# Reading an antibody interface with FabG, edit by edit

Our target is 3-oxoacyl-[acyl-carrier-protein] reductase, or FabG, an enzyme of fatty acid synthesis. The site combines helical surface with several loops, offering nonpolar patches, exposed backbone and charged side chains. Every structure and every effect on binding discussed here is computed, and none has been measured.

The target sequence: MQITSAAKPYPSGSIIMTASVAGLRANAGPTHYAASKAAVISLAQTCSYQLAGTGVRVNAICPGLIATNMTKHVYDMAELRGTQNKIGQLNPVQRGAVPDEVARVALFLGSDESSYVNGQAWAVCGGLSAGHPFVPDKTL

The binder is an antibody Fv, and it starts as: VH: QVQLVQSGAEVKKPGSSVKVSCKASGYTSTDYYVDWVRQAPGQGLEWIGGILDRKDPTNYNAKFQGRVTITVDKSTTTAYMELSSLRSEDTAVYFCAREDFYEVEPSPEVWGQGTTVTVSS VL: DIQMTQSPSSLSASVGDRVTITCKASQSIDDDLAWYQQKPGKAPKFLIYAASTRASGVPDRFSGSGSGTDFTLTISSLQPEDFATYFCQQLYVMPLTFGQGTKLEIK

A model of the two together, with the target as the first chain:
Amino acid sequence: MQITSAAKPYPSGSIIMTASVAGLRANAGPTHYAASKAAVISLAQTCSYQLAGTGVRVNAICPGLIATNMTKHVYDMAELRGTQNKIGQLNPVQRGAVPDEVARVALFLGSDESSYVNGQAWAVCGGLSAGHPFVPDKTL
Amino acid sequence: QVQLVQSGAEVKKPGSSVKVSCKASGYTSTDYYVDWVRQAPGQGLEWIGGILDRKDPTNYNAKFQGRVTITVDKSTTTAYMELSSLRSEDTAVYFCAREDFYEVEPSPEVWGQGTTVTVSS
Amino acid sequence: DIQMTQSPSSLSASVGDRVTITCKASQSIDDDLAWYQQKPGKAPKFLIYAASTRASGVPDRFSGSGSGTDFTLTISSLQPEDFATYFCQQLYVMPLTFGQGTKLEIK
Repeated sequence: MQITSAAKPYPSGSIIMTASVAGLRANAGPTHYAASKAAVISLAQTCSYQLAGTGVRVNAICPGLIATNMTKHVYDMAELRGTQNKIGQLNPVQRGAVPDEVARVALFLGSDESSYVNGQAWAVCGGLSAGHPFVPDKTL
Repeated sequence: QVQLVQSGAEVKKPGSSVKVSCKASGYTSTDYYVDWVRQAPGQGLEWIGGILDRKDPTNYNAKFQGRVTITVDKSTTTAYMELSSLRSEDTAVYFCAREDFYEVEPSPEVWGQGTTVTVSS
Repeated sequence: DIQMTQSPSSLSASVGDRVTITCKASQSIDDDLAWYQQKPGKAPKFLIYAASTRASGVPDRFSGSGSGTDFTLTISSLQPEDFATYFCQQLYVMPLTFGQGTKLEIK
């Protein structure tokens, strides 16, 4: 991908792939989802090297929990069942992200302000990926 | 995608018991909730109860309290529903539904194929 | 227990028709209502949750509305694959309860 303008006389570009924290740590999503997102992370890494010298950067964003109607539904059902303490680990921010909070990172990665960020898998997760994964209860 | 495979059809006499199994295939979460729902011929759906694990309270519909036991065997990834003192009105298709818990990706309920239980003299 | 009453019990319609099914709760359940589709010999399939939100993979022609006690499922342009029985379910309080179902048949 090659983009040139009067303010940018040399070729440049930024490819942003959407992965997930599920591609970085255990128990964050279903196995097939997690495997597919790990593959996206690998693509960002390998494509960044294949584009060496082109001025094009390739990065992956790895969102954690995003606050949606589906995630609200899951948490509401857990409260009804009395199972909210079993749904897994909350992040240190103690909420899901608003979609714009992830979008702003994508905007940064798409701009020249991130010119030295390349081949990365950036977790946007409220700190979820910084801790040890939840270990399931062995009596279950 | 997770699939739930239930045990086969059963024909039972009144007063006996039936135990229906529901086994998850594929790689799944170890934290999950299983509901049991039945459907009599030509009728609507009726919730029986659900379970997370043997440490947490099992949620039963009061209609079935005392006749139903719901259990989970974590070693085989299999849930069970046992209904005792069977009556002809317990003739139905019995479904399991399972919700797996994950930290970032919601996983809506997956349903088993159903198990036909016929209670006849 | 919260009783869920669906109407109509059955409905005949042609491909391309707009179809409306209603569900009434015996007390307020806010928006804690789901809709399911069930074809003969199959398990129910989750269509709508939170009264109005389509589940993943559900076509745009399915829409839900309502809150409190009165809820509606609408199919804006009926397709051959939509002939099934539809159930509502309240998710507000245990025991979870279903409507008696609405059978949708092709003319």

Binder residues are marked HC for the heavy chain or LC for the light chain, numbered sequentially along each. Every mutant is made from the best design so far, which we call the parent sequence.

## 1. Phenylalanine in place of HC Tyr102

In CDR-H3, HC Tyr102 rests against target Ala28, Gly29 and Pro30. Which way does the predicted affinity move with phenylalanine in its place? Nowhere much; it stays about level, and we keep tyrosine.

The new ring still covers target Gly29 and Pro30. It lets go of Ala28, which HC Glu103 picks up through packing and a backbone hydrogen bond. The tyrosine hydroxyl therefore seems dispensable.

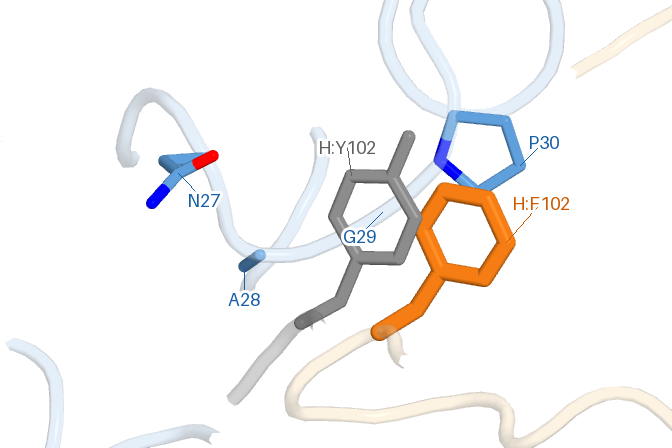
Phenylalanine (orange) in place of HC Tyr102 (gray), with target Asn27, Ala28, Gly29 and Pro30 in blue. The close-ups each come from a single predicted structure, whose polar contacts are dashed; the description keeps to bonds found in a majority of the models.

## 2. Isoleucine in place of HC Val104

HC Val104 sits against target Ala28 and Gly64, and its backbone hydrogen-bonds to that of Ala28. With isoleucine in its place, is the mutant predicted to be a stronger binder than the parent sequence, or a weaker one? Neither; the two are about equivalent, so valine stays.

Isoleucine preserves those contacts and also reaches target Val21 and Leu65. There appears to be room for one more carbon, though touching more residues brings no evident gain.

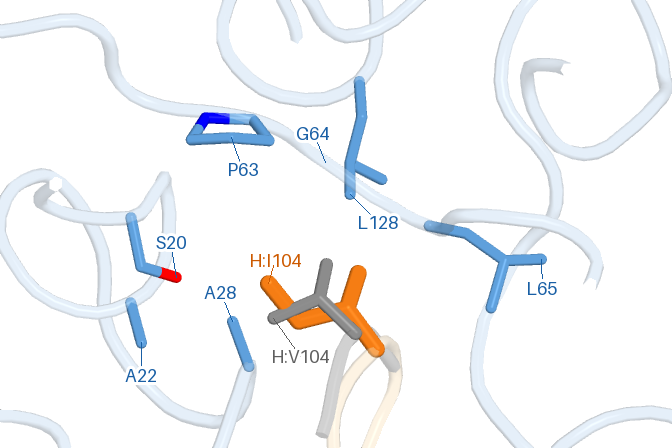
Isoleucine in place of HC Val104, near target Ser20, Ala28, Gly64 and Leu65.

## 3. Phenylalanine in place of HC Val104

Stay at that spot, beside target Ala28 and Gly64. With phenylalanine in place of HC Val104, does predicted binding go down? Yes, it goes down, and the edit is dropped.

This mutant has no reliable bound structure from which to read contacts. Since isoleucine is tolerated, a reasonable inference is that the rigid aromatic ring is too bulky for the space.

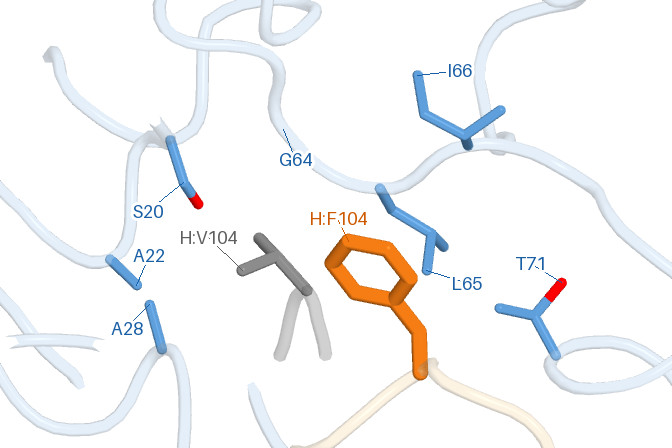
Phenylalanine in place of HC Val104, laid onto the parent's pose near target Ser20, Ala28, Gly64 and Leu65.

## 4. Aspartate in place of HC Ser29, leucine in place of LC Tyr92

HC Ser29, in CDR-H1, has no lasting contact with the target, while LC Tyr92, in CDR-L3, grazes target Leu80. How is computed binding affected by aspartate at the first and leucine at the second? It isn't, really, and neither edit is kept.

The aspartate hydrogen-bonds to target Thr31, the leucine still only grazes Leu80, and HC Thr30 loses its packing against target Pro136. Gain and loss may cancel, but we cannot separate the two edits.

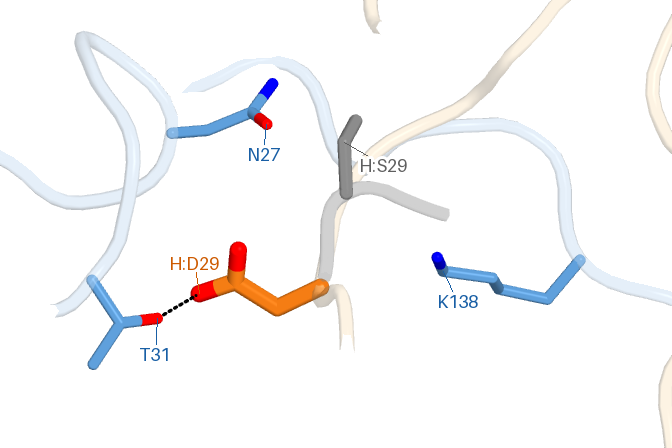
Aspartate in place of HC Ser29, with target Asn27, Thr31 and Lys138.

## 5. Phenylalanine in place of HC Pro108

HC Pro108, late in CDR-H3, just brushes target Met70. Is phenylalanine in its place likely to strengthen binding? No, it is predicted to weaken it, so proline remains.

The mutant cannot be placed on the target with confidence. Because proline touches so little, its value may lie in shaping the loop through its restricted backbone. Alternatively, the larger ring may simply not fit.

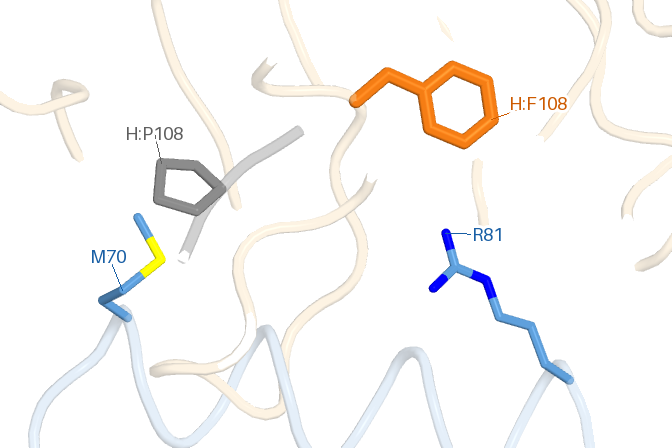
Phenylalanine in place of HC Pro108, laid onto the parent's pose with target Met70 and Arg81.

## 6. Aspartate in place of HC Val104

Return to HC Val104, tucked against target Ala28 and Gly64. Does a mutant with aspartate there outperform the parent sequence in modelled binding? No, it underperforms, and we again keep valine.

No dependable bound arrangement emerges. Aspartate is close to valine in size, so the likelier trouble is the cost of stripping water from a charge in largely nonpolar surroundings. Taken together, the variants here suggest a preference for a modest aliphatic side chain.

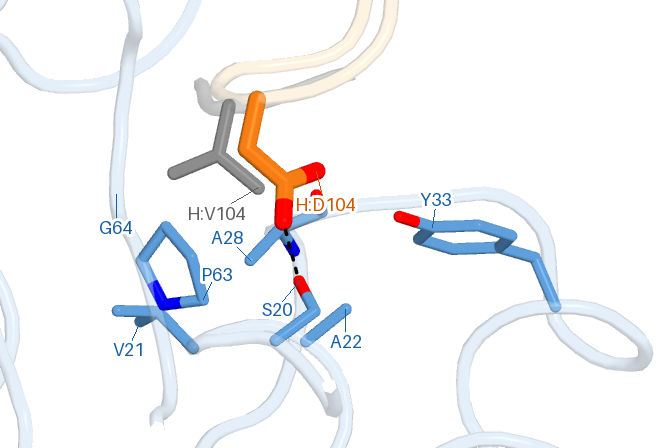
Aspartate in place of HC Val104, near target Val21, Ala28, Tyr33 and Gly64.

## 7. Asparagine in place of HC Asp31

In CDR-H1, HC Asp31 makes glancing contact with target Lys86, Phe134, Pro136 and Asp137. Which direction does predicted affinity move with asparagine in its place? Upward, by a large margin. This mutant becomes the parent sequence.

Asparagine merely skims target Lys86 and Pro136, while HC Glu103 gains a backbone hydrogen bond with target Asn27. These contacts hardly explain so large a change. One possibility is that the neutral amide, similar in shape to the acid, relieves repulsion from target Asp137.

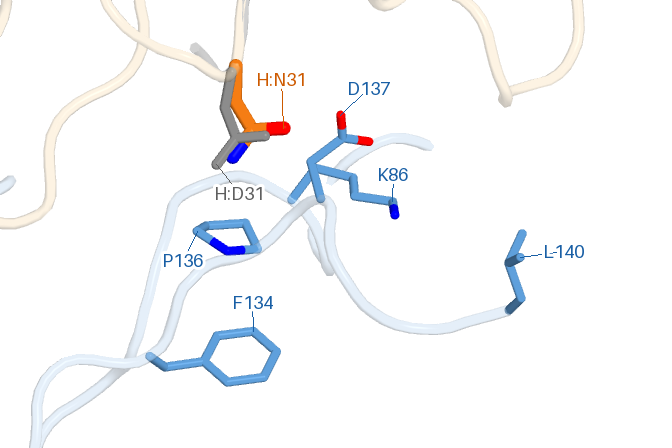
Asparagine in place of HC Asp31, with target Lys86, Phe134, Pro136 and Asp137.

## 8. Histidine in place of LC Tyr92

LC Tyr92 lies at the rim, scarcely reaching target Leu80. Which better describes the mutant with histidine there, a stronger predicted binder or a weaker one? Neither; it comes out about the same, and the parent sequence stands.

Histidine touches Leu80 just as lightly, and HC Tyr102 adds a contact with target Asn27. This light-chain position probably lies too far out to contribute much directly.

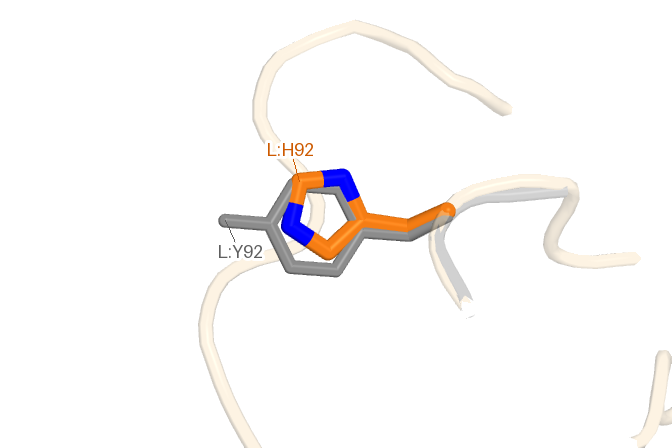
Histidine in place of LC Tyr92, with no target residue near enough to be drawn.

## 9. Valine in place of HC Asn31, leucine in place of HC Tyr102

HC Asn31 skims target Lys86 and Pro136, and HC Tyr102 lies across target Ala28, Gly29 and Pro30. With valine at the first and leucine at the second, does predicted binding fall? Yes, it falls a long way, and both edits are discarded.

There is no trustworthy complex to inspect. Valine removes a polar amide, and leucine removes a flat ring suited to lying against glycine and proline. Either loss, or both, could be responsible.

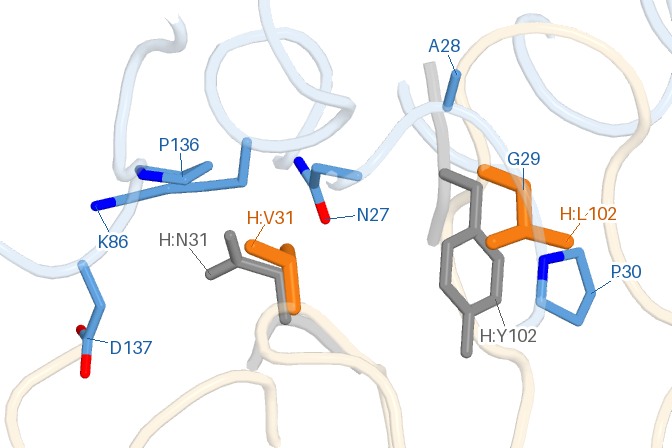
Valine in place of HC Asn31 and leucine in place of HC Tyr102, laid onto the parent's pose near target Gly29, Pro30, Lys86 and Pro136.

## 10. Serine in place of HC Thr30

In the current parent sequence, HC Thr30 only brushes target Pro136. How is predicted binding affected by serine in its place? Hardly at all, so threonine stays.

Serine settles more closely against Pro136. Both side chains carry a hydroxyl, and threonine's extra methyl group appears to matter little.

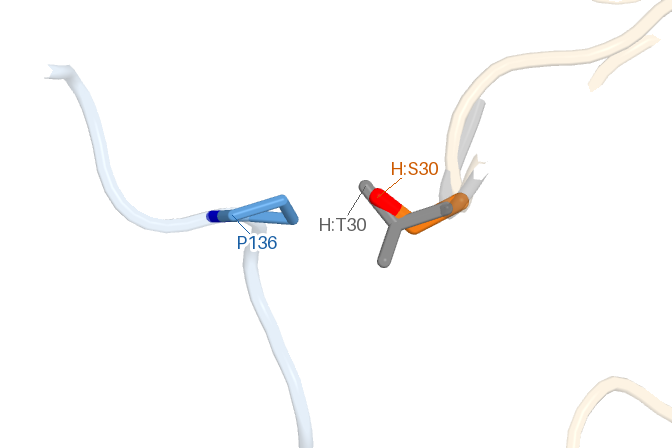
Serine in place of HC Thr30, beside target Pro136.

## 11. Isoleucine in place of LC Val93

LC Val93, in CDR-L3, makes faint contact with target Leu80. Is isoleucine in its place likely to strengthen binding? No, the edit is predicted to be about neutral, and it is not kept.

The contact with Leu80 remains faint, and HC Tyr102 slips off target Ala28. An added carbon seems insufficient to create useful packing at this edge.

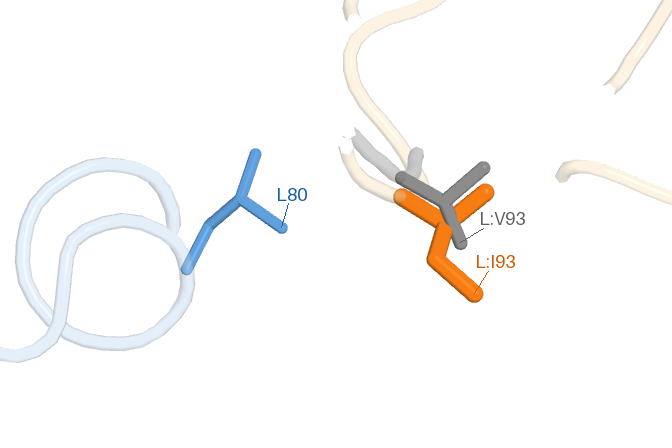
Isoleucine in place of LC Val93, beside target Leu80.

## 12. Aspartate in place of HC Glu103, histidine in place of LC Tyr92

HC Glu103 touches target Asn27, Ala28, Gly88, Gln89 and Leu128, and hydrogen-bonds to the backbones of Asn27 and Gln89. LC Tyr92 grazes target Leu80. With aspartate and histidine in their respective places, does the mutant outperform the parent sequence in computed binding? Yes, it outperforms, and both edits go forward.

Aspartate keeps the hydrogen bonds but withdraws from target Gly88 and Leu128. HC Phe101 gains packing against target Val74, while histidine still only grazes Leu80. Histidine alone changed little, so aspartate is the likelier contributor, although the pair could act together. Perhaps the shorter side chain lets CDR-H3 seat more comfortably.

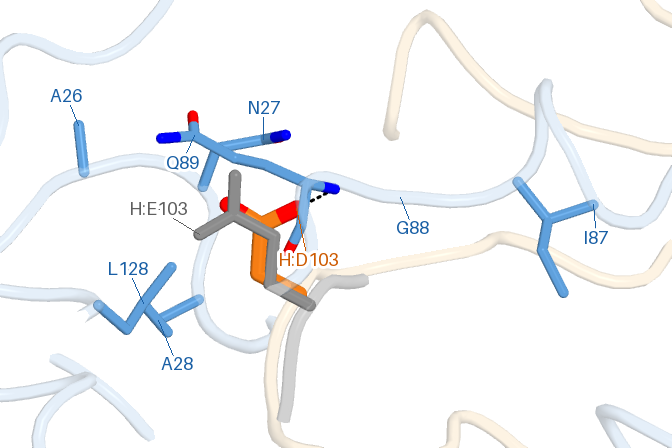
Aspartate in place of HC Glu103, with target Asn27, Ala28, Gly88, Gln89 and Leu128.

## 13. Serine in place of HC Asp56

In CDR-H2, HC Asp56 now forms a salt bridge with target Lys86. Which way does predicted affinity move with serine in its place? Upward, and this mutant becomes the parent sequence.

Serine hydrogen-bonds to Lys86, and HC Asp53 takes over the salt bridge. The lysine thus keeps a charged partner, while the loop may benefit from having less negative charge crowded together.

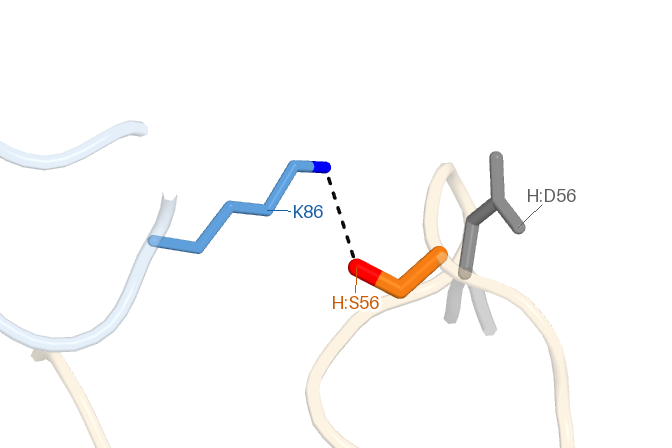
Serine in place of HC Asp56, beside target Lys86.

## 14. Asparagine in place of HC Asp103

HC Asp103 rests on target Asn27, Ala28 and Gln89, hydrogen-bonding to the backbones of Asn27 and Gln89. Should we expect a stronger binder or a weaker one with asparagine there? Neither; predicted binding is about equivalent, and aspartate stays.

Asparagine keeps those bonds and adds a further link to the Asn27 backbone, but leaves Ala28. HC Asp53 loses its salt bridge and sits near the like charge of target Asp137, which HC Lys55 now touches. These shifts may offset one another, and they suggest that length matters more than charge at HC position 103.

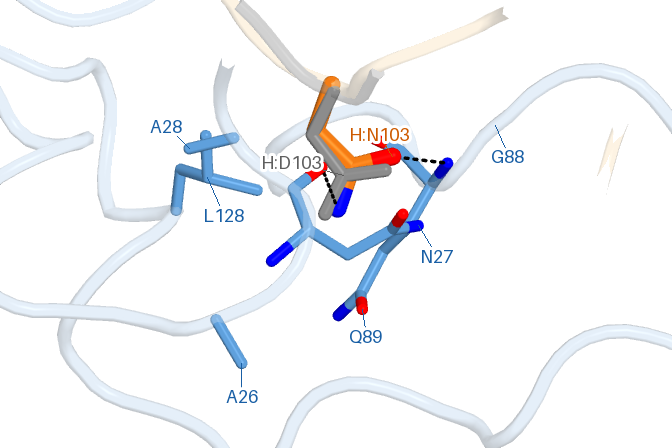
Asparagine in place of HC Asp103, with target Asn27, Ala28, Gly88 and Gln89.

## What this target wants from a binder

The best design overall is mutant 13, predicted to bind far better than the start, with a confidently modelled interface. It carries HC Asn31, HC Ser56, HC Asp103 and LC His92.

Its sequence: VH: QVQLVQSGAEVKKPGSSVKVSCKASGYTSTNYYVDWVRQAPGQGLEWIGGILDRKSPTNYNAKFQGRVTITVDKSTTTAYMELSSLRSEDTAVYFCAREDFYDVEPSPEVWGQGTTVTVSS VL: DIQMTQSPSSLSASVGDRVTITCKASQSIDDDLAWYQQKPGKAPKFLIYAASTRASGVPDRFSGSGSGTDFTLTISSLQPEDFATYFCQQLHVMPLTFGQGTKLEIK

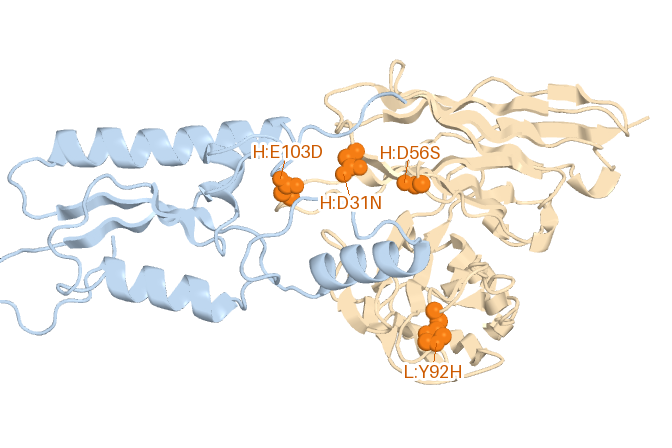
The whole final complex, with the target pale blue, the binder pale orange and the side chains that differ from the start as orange spheres.

CDR-H3 carries the middle of the interface. Along the target loop from Asn27 to Pro30, the predictions favor an aromatic ring at HC 102, a short polar side chain at HC 103, and valine or isoleucine at HC 104, supported by backbone hydrogen bonds. HC Phe101 and HC Pro106 add packing against the target helix bearing Met70 and Val74, and proline is preferred to phenylalanine at HC 108.

Around target Lys86, the predictions favor neutral polar residues beside an acidic partner. In the final model, HC Asn31 hydrogen-bonds to that lysine's backbone, HC Ser56 also bonds to the lysine, and HC Asp53 supplies the salt bridge.

Other contacts persist but are untested by edits: HC Asp35 and HC Glu99 pair with target Arg81, while LC Tyr49, LC Thr53, LC Leu91 and LC Met94 line the target's helical stretch from Asn69 to Arg81. HC 30, LC 92 and LC 93 tolerate the changes tried.

The predictions argue against an aromatic ring or an acid at HC 104, and against making HC 31 and HC 102 aliphatic together. They also disfavor aspartate at HC 31 and HC 56, even with a target lysine close by.